Substitutions in an antibody Fv against a bacterial PH domain-containing protein

Our target is a bacterial PH domain-containing protein: MAKYERRLKGNFNELLDWLHRDITNGSVSVSYEDGSDITMGDVKMAVRVYERYSMAGSNRVSLNITLVGKEQEIFISAITSGGSQAVFFKINTIGEETFLELCRDSVENYILKRQ

Here is the starting Fv, its heavy (HC) and light (LC) chains each numbered sequentially: VH: EVQLQESGPSLVKPSQTLSLTCSVTGDSVTSQAWSWIRKFPGNKLEYMGYIITKGITVYHPSLKSRISITRDTSKNQYYLQLNSVTTEDTATYYCASSRGRVWGAGTTVTVSS VL: DIVLTQSPATLSVTPGDSVSLSCRASQSVENEFHWYQQKSHESPRLLIKYANLLDSGIPSRFSGSGSGTDFTLSINSVETEDFGMYFCQQRATGHRTFGGGTKLEIK

Modelled complex:
């Protein structure tokens, strides 16, 4: 598994839409699988789950994104996991890392654009 | 802000080992994947290989028998070692983030007797 | 091993022209595909990520299109600062490869 976490300032719904656009990018290789949204008082939370085939690992890789927001404060946690094809204690994690890089690049571009 | 700086010899004799260092500032060497890329005379680029956050390496197939990429977390550096060099290894060598956004300035290595 | 073939090898234009640079992959790379610029005596610069996403700070006259095997970098109204080398890169397999480059030069 691979993980990227960041605290940032921004608009919750704007970042959520930004990430969805960048991750799906009109590509047939990434599917949006499921998600949840909840507001608890002045706190918002969204979960988004994506999946793609990784040629490098010859497996399917999932990306789970969790956003938590209050006012302009946002926390993102992104976690990737390989498919059921992990057959050794040490597995090839290249596909997990590269799928996570897409999310990290999207967040970094959002931060830079808002400056 | 992430910055990368290559260091190492500018001249290496054939059959020797080329060793280069990339010093990373503004980020941990374990926080993302890092690459070595070279440009040959004639403006051709080769992606030599990279090391991911968990320390797994991926190498260009033509270099696999003679290349090694390693890192040292205490010095916040990662390294290229290329064994048994020939004149065809003469190139400008770059360290870069694997995502391709940050590059060192490059270091020119000449392999000649 | 995925081969990327860039065409043309050299493209001579006058500032203000609009141009397209081509890159063809020997097998599908989906959208795991980047474009780089390299000017004389500089390090490569990332322009386009994932076939069509402009990197931060890159002028909007640059755009990318394509998926699978056929990719295009477009420059709308070339400026004098745009002359140099352009490289495509695939990242779909474990190891990564560059195309042979296109030189964009003043006519």
């Amino acid at each position: 598994m691979a993980k990227y976490e960041r605290r940032l300032k921004g608009n919750f719904n704007e970042l959520l839409d930004w990430l969805h656009r960048d991750i799906t990018n009109g590509s047939v290789s990434v599917s949006y699988e499921d998600g949840s949204d909840i507001t608890m008082g002045d706190v918002k939370m969204a979960v988004r789950v994506y999946e793609r085939y990784s040629m490098a690992g010859s497996n399917r890789v999932s990306l789970n994104i969790t956003l938590v927001g209050k006012e302009q404060e946002i926390f993102i946690s992104a976690i990737t996991s390989g498919g059921s094809q992990a057959v050794f204690f040490k597995i090839n994690t290249i596909g997990e890392e590269t799928f996570l890089e897409l999310c990290r690049d999207s967040v970094e571009n959002y931060i830079l654009k808002r400056q | 802000e992430v910055q990368l700086q290559e260091s190492g010899p500018s001249l290496v004799k054939p059959s020797q080992t080329l060793s280069l260092t990339c010093s990373v500032t503004g980020d941990s060497v374990t926080s993302q994947a890092w690459s070595w890329i070279r440009k040959f005379p004639g403006n051709k680029l080769e992606y030599m290989g990279y090391i991911i956050t968990k320390g797994i390496t991926v190498y260009h197939p033509s270099l696999k028998s003679r290349i090694s990429i390693t890192r040292d977390t205490s010095k916040n550096q990662y390294y290229l070692q290329l064994n048994s060099v020939t004149t065809e290894d003469t190139a400008t060598y770059y360290c870069a983030s694997s995502r391709g956004r940050v590059w060192g300035a490059g270091t020119t290595v000449t392999v000649s007797s | 091993d995925i081969v990327l073939t860039q065409s043309p090898a050299t493209l001579s234009v006058t500032p203000g022209d609009s141009v397209s640079l081509s890159c063809r992959a020997s097998q599908s790379v989906e959208n795991e595909f980047h474009w780089y610029q390299q000017k004389s005596h500089e390090s490569p610069r990332l322009l386009i990520k994932y076939a069509n996403l402009l990197d931060s700070g890159i002028p909007s006259r640059f755009s990318g299109s394509g998926s699978g095997t056929d990719f295009t970098l477009s420059i709308n109204s070339v400026e004098t600062e745009d002359f140099g080398m352009y490289f495509c890169q695939q990242r779909a397999t474990g190891h990564r490869t560059f195309g042979g480059g296109t030189k964009l030069e003043i006519k």

Nothing here was measured; every structure and every effect on binding is a prediction.

Round 1. With the starting design as our template, HC I52D plus LC L53K, L54F and S56N gives a large predicted loss of affinity. The variant has no reliable pose. In the template, HC Ile52 in CDR-H2 rests against target Thr93, Ile94 and Glu97, so an aspartate would probably face both a hydrophobic surface and a like charge. With three CDR-L2 changes alongside, though, we cannot assign blame.

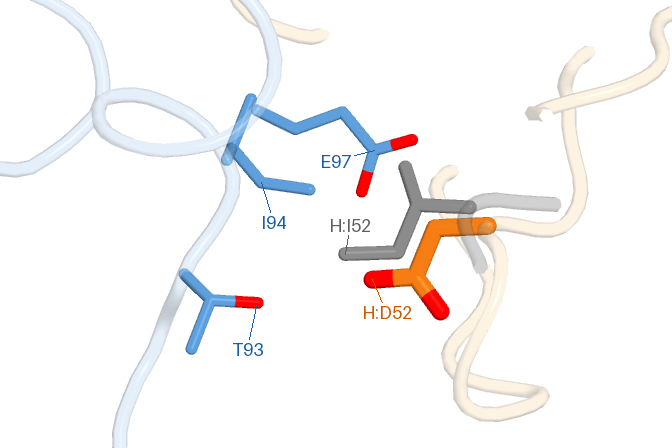
HC I52D, laid onto the template's pose near target Thr93, Ile94 and Glu97, with the old side chain gray, the new one orange and target residues blue. Dashes in these pictures mark polar contacts in a single prediction; the text counts only contacts that most of the models share.

Round 2. The predicted effect of LC Y50K on binding is strongly negative. This CDR-L2 tyrosine packs against target Leu102 while its backbone hydrogen-bonds to Asn25. With lysine, the model cannot place the antibody confidently; a flexible, charged chain is presumably a poor stand-in for the ring.

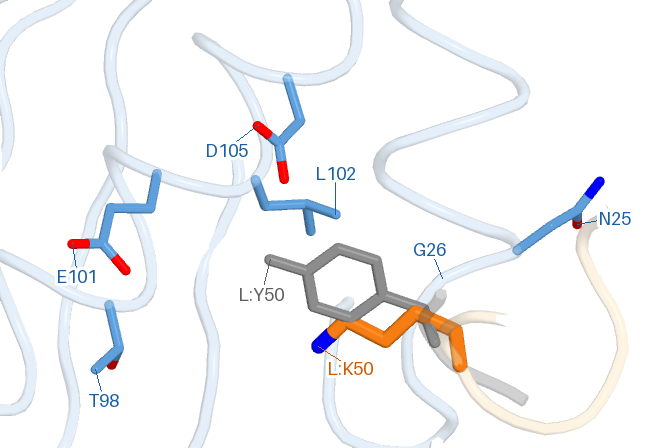
LC Y50K, with target Asn25, Leu102 and Asp105.

Round 3. Given HC R99K with LC K49L, L54F and S56Y, we expect the variant to roughly equal the template in binding. In CDR-H3, HC Lys99 keeps the arginine's salt bridge to target Asp105 but loses the one to Glu108. LC Leu49, in the framework, trades a hydrogen bond to target Asn109 for packing on Asp105. LC Phe54 gains a broad contact that includes target Asp22 and Leu102, and LC Tyr56 shifts from target Leu112 to Trp18 and Lys113. New packing may offset lost polar contacts, and we keep the template.

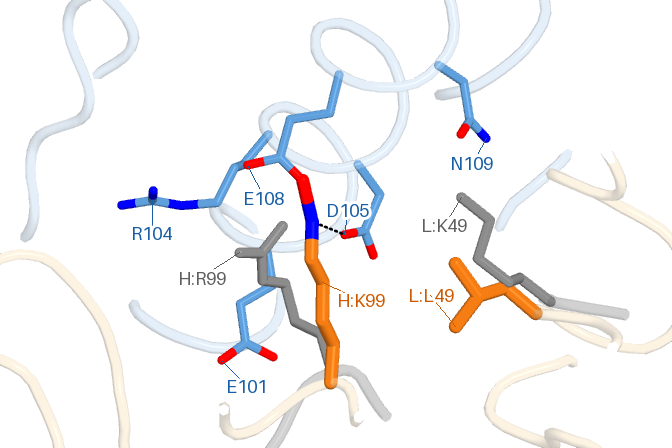
HC R99K and LC K49L, with target Asp105, Glu108 and Asn109.

Round 4. Predicted binding after HC D27N with LC N31G, E32R and L53K is much weaker, and no dependable pose emerges. Two template salt bridges are at stake: HC Asp27 in CDR-H1 with target Arg104, and LC Glu32 in CDR-L1 with target Arg52. Neutralizing one acid and reversing the other's charge could explain the result, although no substitution is isolated.

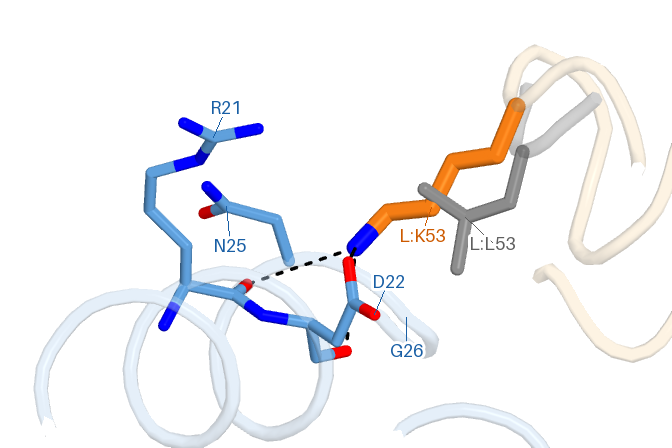
LC L53K, with target Asp22 and Asn25.

Round 5. HC Y50R brings a large drop in predicted affinity, leaving the pose uncertain. This CDR-H2 tyrosine only grazes target Ile94, so its contacts do not explain the size of the effect.

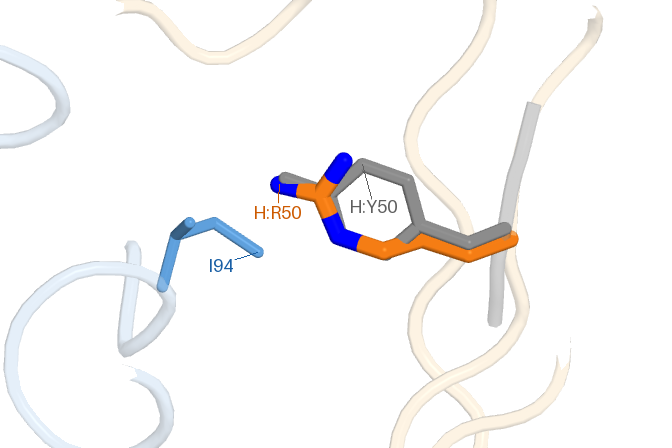
HC Y50R, laid onto the template's pose beside target Ile94.

Round 6. The computed effect of HC R101P is sharply negative, with no trustworthy pose. HC Arg101 in CDR-H3 forms a salt bridge with target Glu108. Proline removes the charge and constrains the backbone, and either could matter.

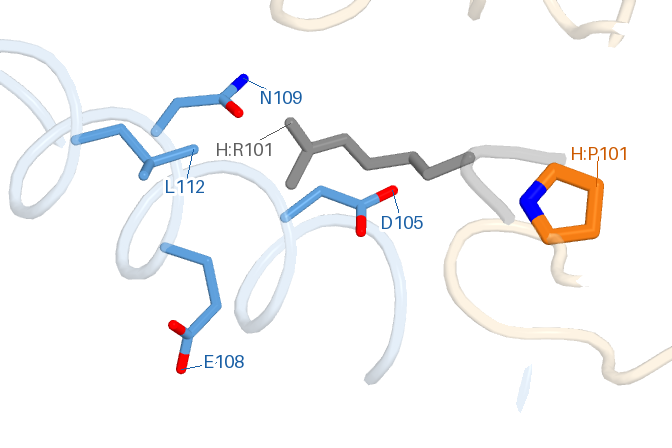
HC R101P, with target Asp105 and Glu108.

Round 7. Given LC G94I, the variant should bind about as well as the template, by prediction. The glycine in CDR-L3 hardly reaches target Ala56, whereas isoleucine makes a hydrophobic contact with target Ile94. Other contacts come and go, including two lost between CDR-L2 and target Asn25, which may cancel any benefit. The template stays.

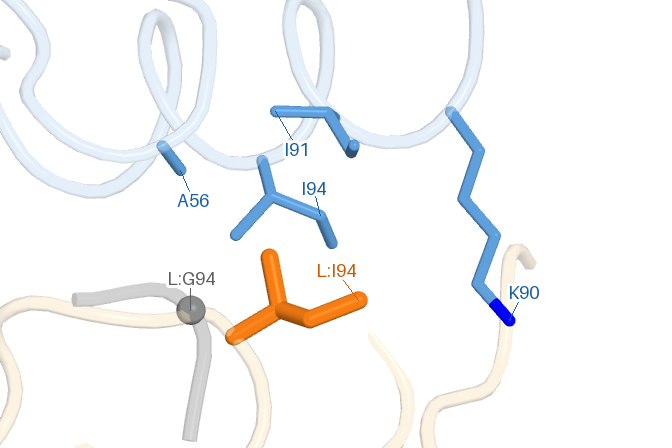
LC G94I, with target Ala56 and Ile94.

Round 8. Modelled binding after LC Y50D is far weaker, and the complex cannot be placed with confidence. Aspartate gives up the ring that packs on target Leu102 and would bring negative charge near Glu101 and Asp105.

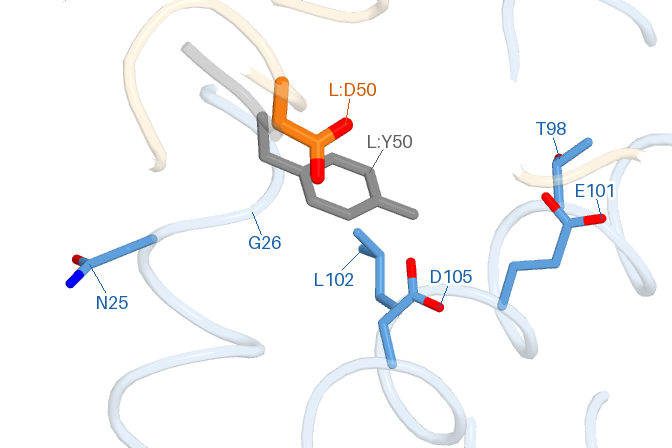
LC Y50D, with target Glu101, Leu102 and Asp105.

Round 9. LC Y50N produces a large predicted loss of affinity, again without a credible pose. Positive, negative and neutral replacements have all fared alike, so the likely common cause is losing the aromatic ring against target Leu102.

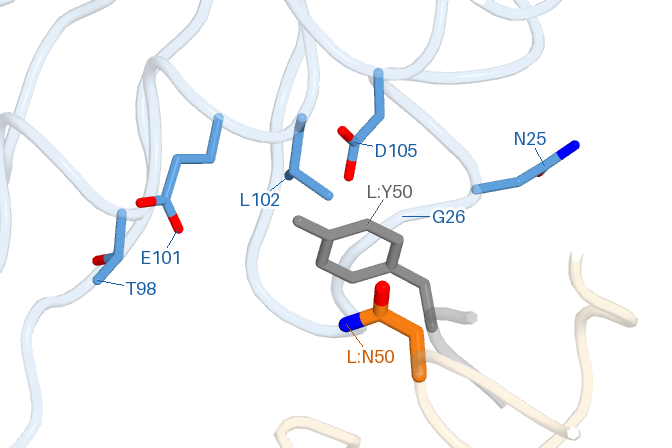
LC Y50N, with target Asn25 and Leu102.

Round 10. The predicted effect of HC S31P is strongly negative, and the pose is unresolved. HC Ser31 in CDR-H1 hydrogen-bonds to target Arg104 through its backbone, and proline may distort the loop that presents this bond.

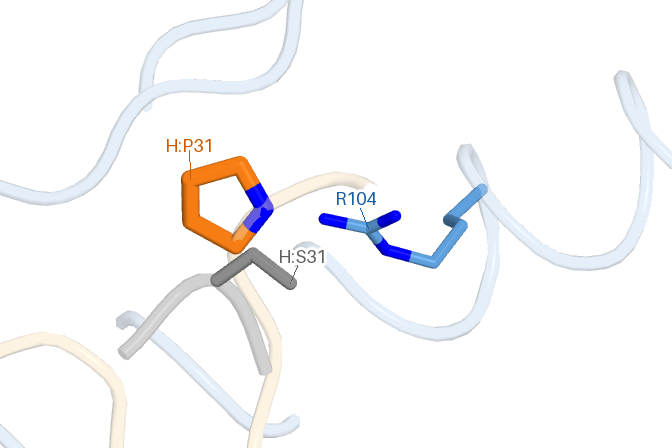
HC S31P, with target Arg104.

Round 11. Given HC D27N alone, we expect binding to fall short of the template's. The salt bridge to target Arg104 disappears, and the asparagine finds no lasting contact. Since the two side chains are similar in size, the charge is probably what counts. This loss is smaller than in round 4, suggesting the LC substitutions there also cost something.

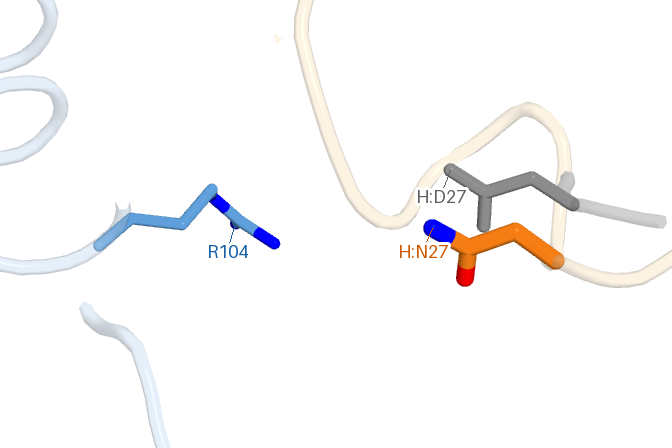
HC D27N, with target Arg104.

Round 12. Predicted binding after LC L53M is stronger. In CDR-L2, leucine packs on target Asp22 and Asn25, while methionine keeps only Asp22. Nearby, however, LC Tyr50 gains hydrogen bonds to target Asp105 and the backbone of Leu102. Perhaps the flexible methionine lets that ring settle better. This variant becomes the template.

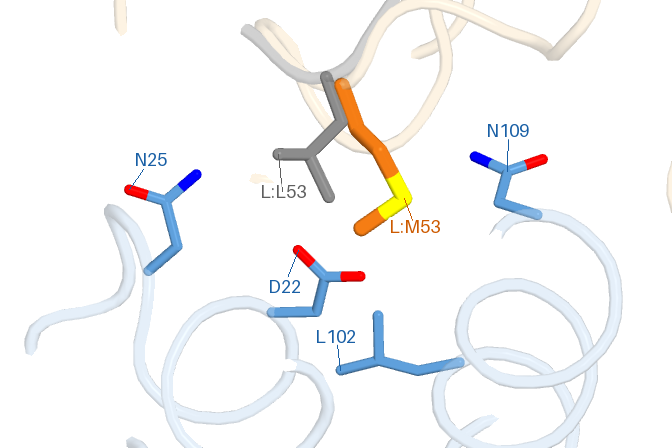
LC L53M, with target Asp22, Asn25 and Leu102.

Round 13. HC T53K with LC S28M, E32T and G94F gives a steep fall in predicted affinity and no convincing pose. HC Thr53 in CDR-H2 holds target Glu97 through both backbone and side-chain hydrogen bonds, a close geometry that lysine may not match despite its favorable charge. LC E32T also removes the acid paired with target Arg52. The other two positions make little contact in the template, but we cannot separate the four.

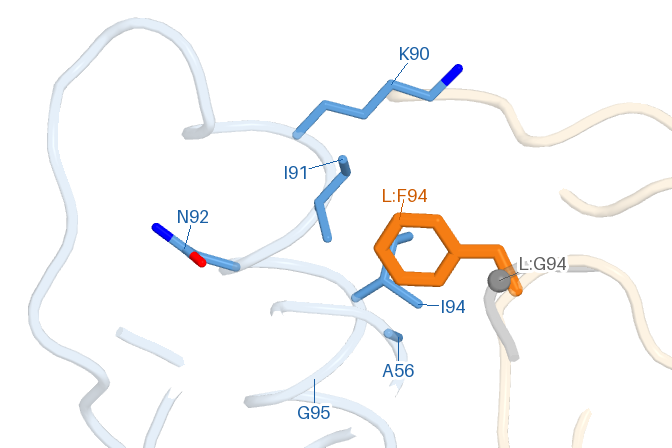
LC G94F, laid onto the template's pose near target Ala56, Ile91 and Ile94.

Round 14. The modelled effect of HC Y50T is severely negative, with the pose in doubt. As in round 5, losing a faint contact with target Ile94 hardly accounts for this. The ring may instead support the antibody's own binding loops.

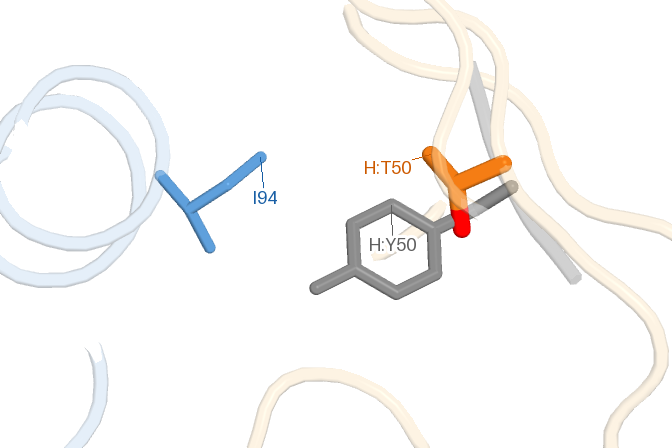
HC Y50T, laid onto the template's pose beside target Ile94.

Round 15. Given HC S31R with LC E30H, S56I and G94L, the variant is expected to bind less well than the template. HC Arg31 keeps the backbone bond to target Arg104 but sets a like charge beside it. LC His30 swaps a hydrogen bond to target Ser29 for packing on Val28. LC Ile56 moves from target Leu112 to Asn109 and Lys113, and LC Leu94 reaches target Ala56 and Ile94. LC Tyr50 also loses both its new hydrogen bonds. Repulsion and lost bonds plausibly outweigh the added packing.

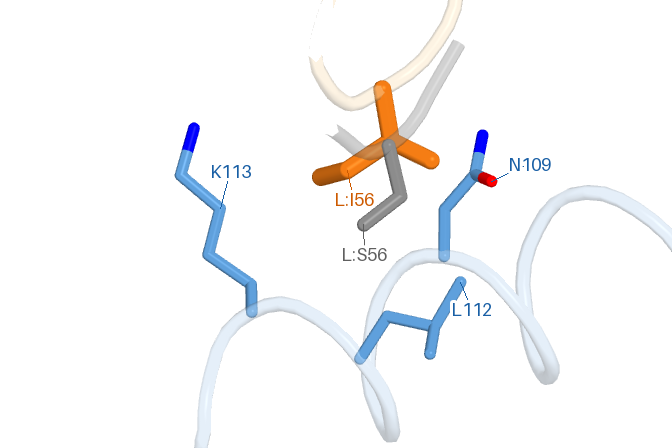
LC S56I, with target Asn109, Leu112 and Lys113.

Round 16. Predicted binding after HC I52L, T53S and R99T with LC N31R is about the same. HC Leu52 preserves the isoleucine's contacts, and HC Ser53 keeps both hydrogen bonds to target Glu97. HC Thr99 gives up the salt bridges to target Asp105 and Glu108, but also removes a like charge near Arg104, which may compensate. LC Arg31 packs on target Val28 instead of Ser27. We keep the template.

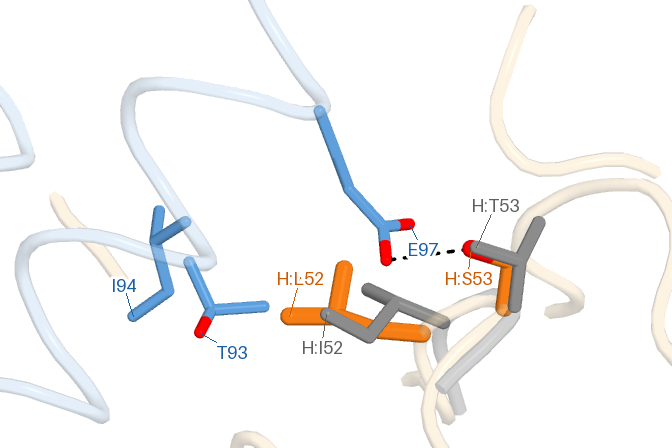
HC I52L and T53S, with target Thr93, Ile94 and Glu97.

Round 17. LC N31E lowers predicted affinity. The asparagine in CDR-L1 lies against target Ser27; glutamate instead touches Arg52 without forming a salt bridge, and LC Glu30 loses its hydrogen bond to target Ser29. A third consecutive acid, between LC Glu30 and Glu32, may unsettle the loop.

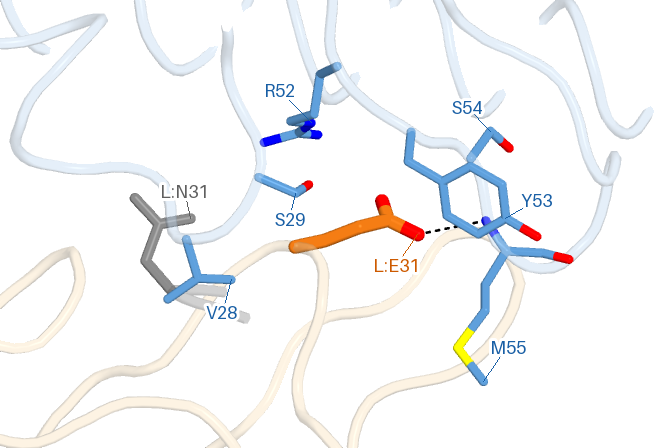
LC N31E, with the template laid onto the new pose, near target Ser29 and Arg52.

Round 18. The predicted effect of HC I52L and V58L with LC N31L and G94I is positive. In CDR-H2, HC Leu52 retains target Thr93, Ile94 and Glu97, while the longer HC Leu58 adds Lys90 to its Ile94 contact. LC Leu31 spreads across target Gly26, Ser27 and Val28, and LC Ile94 meets target Ile94. Broader nonpolar packing is the likely explanation, though no single substitution earns the credit; LC G94I alone was neutral on the earlier template. We carry all four forward.

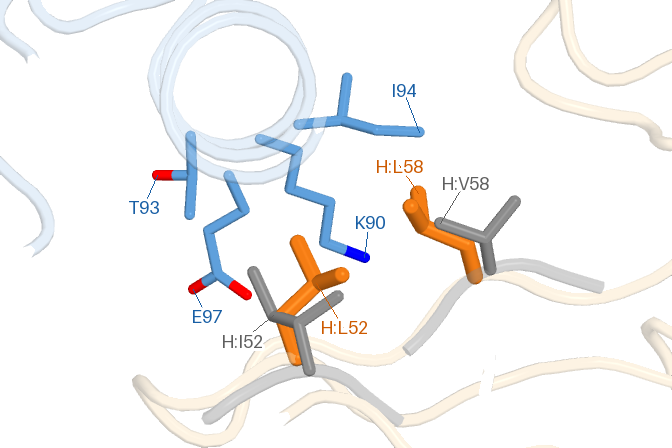
HC I52L and V58L, with target Lys90, Thr93, Ile94 and Glu97.

Our best design therefore combines HC I52L and V58L with LC N31L, L53M and G94I. It is predicted to bind far better than the starting design, with moderate confidence in its interface. Here is its sequence: VH: EVQLQESGPSLVKPSQTLSLTCSVTGDSVTSQAWSWIRKFPGNKLEYMGYILTKGITLYHPSLKSRISITRDTSKNQYYLQLNSVTTEDTATYYCASSRGRVWGAGTTVTVSS VL: DIVLTQSPATLSVTPGDSVSLSCRASQSVELEFHWYQQKSHESPRLLIKYANMLDSGIPSRFSGSGSGTDFTLSINSVETEDFGMYFCQQRATIHRTFGGGTKLEIK

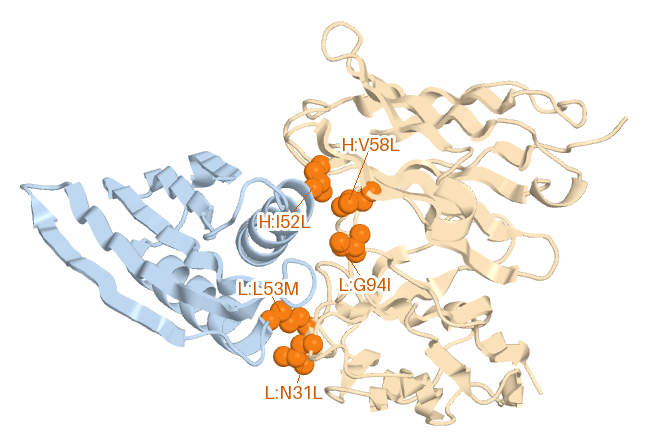
The whole final complex, with the target pale blue, the binder pale orange and the substituted side chains as orange spheres.

So what does this target want? The predictions favor matched charges along its helix: an acid at HC 27 for Arg104, with LC Arg91 facing Glu101 and HC Arg101 facing Glu108. They favor keeping LC Glu32 opposite target Arg52, though it was only changed in combination, and a small hydroxyl at HC 53 for target Glu97. HC Arg99 appears more negotiable.

They also favor tyrosine at LC 50, against target Leu102, with methionine at LC 53, and tyrosine at HC 50. As a group, aliphatic side chains suit HC 52, HC 58 and LC 94 around target Ile94, and LC 31 against target Gly26 to Val28. They argue against proline at HC 31 or HC 101, glutamate at LC 31, and polar, nonaromatic replacements for either Tyr50.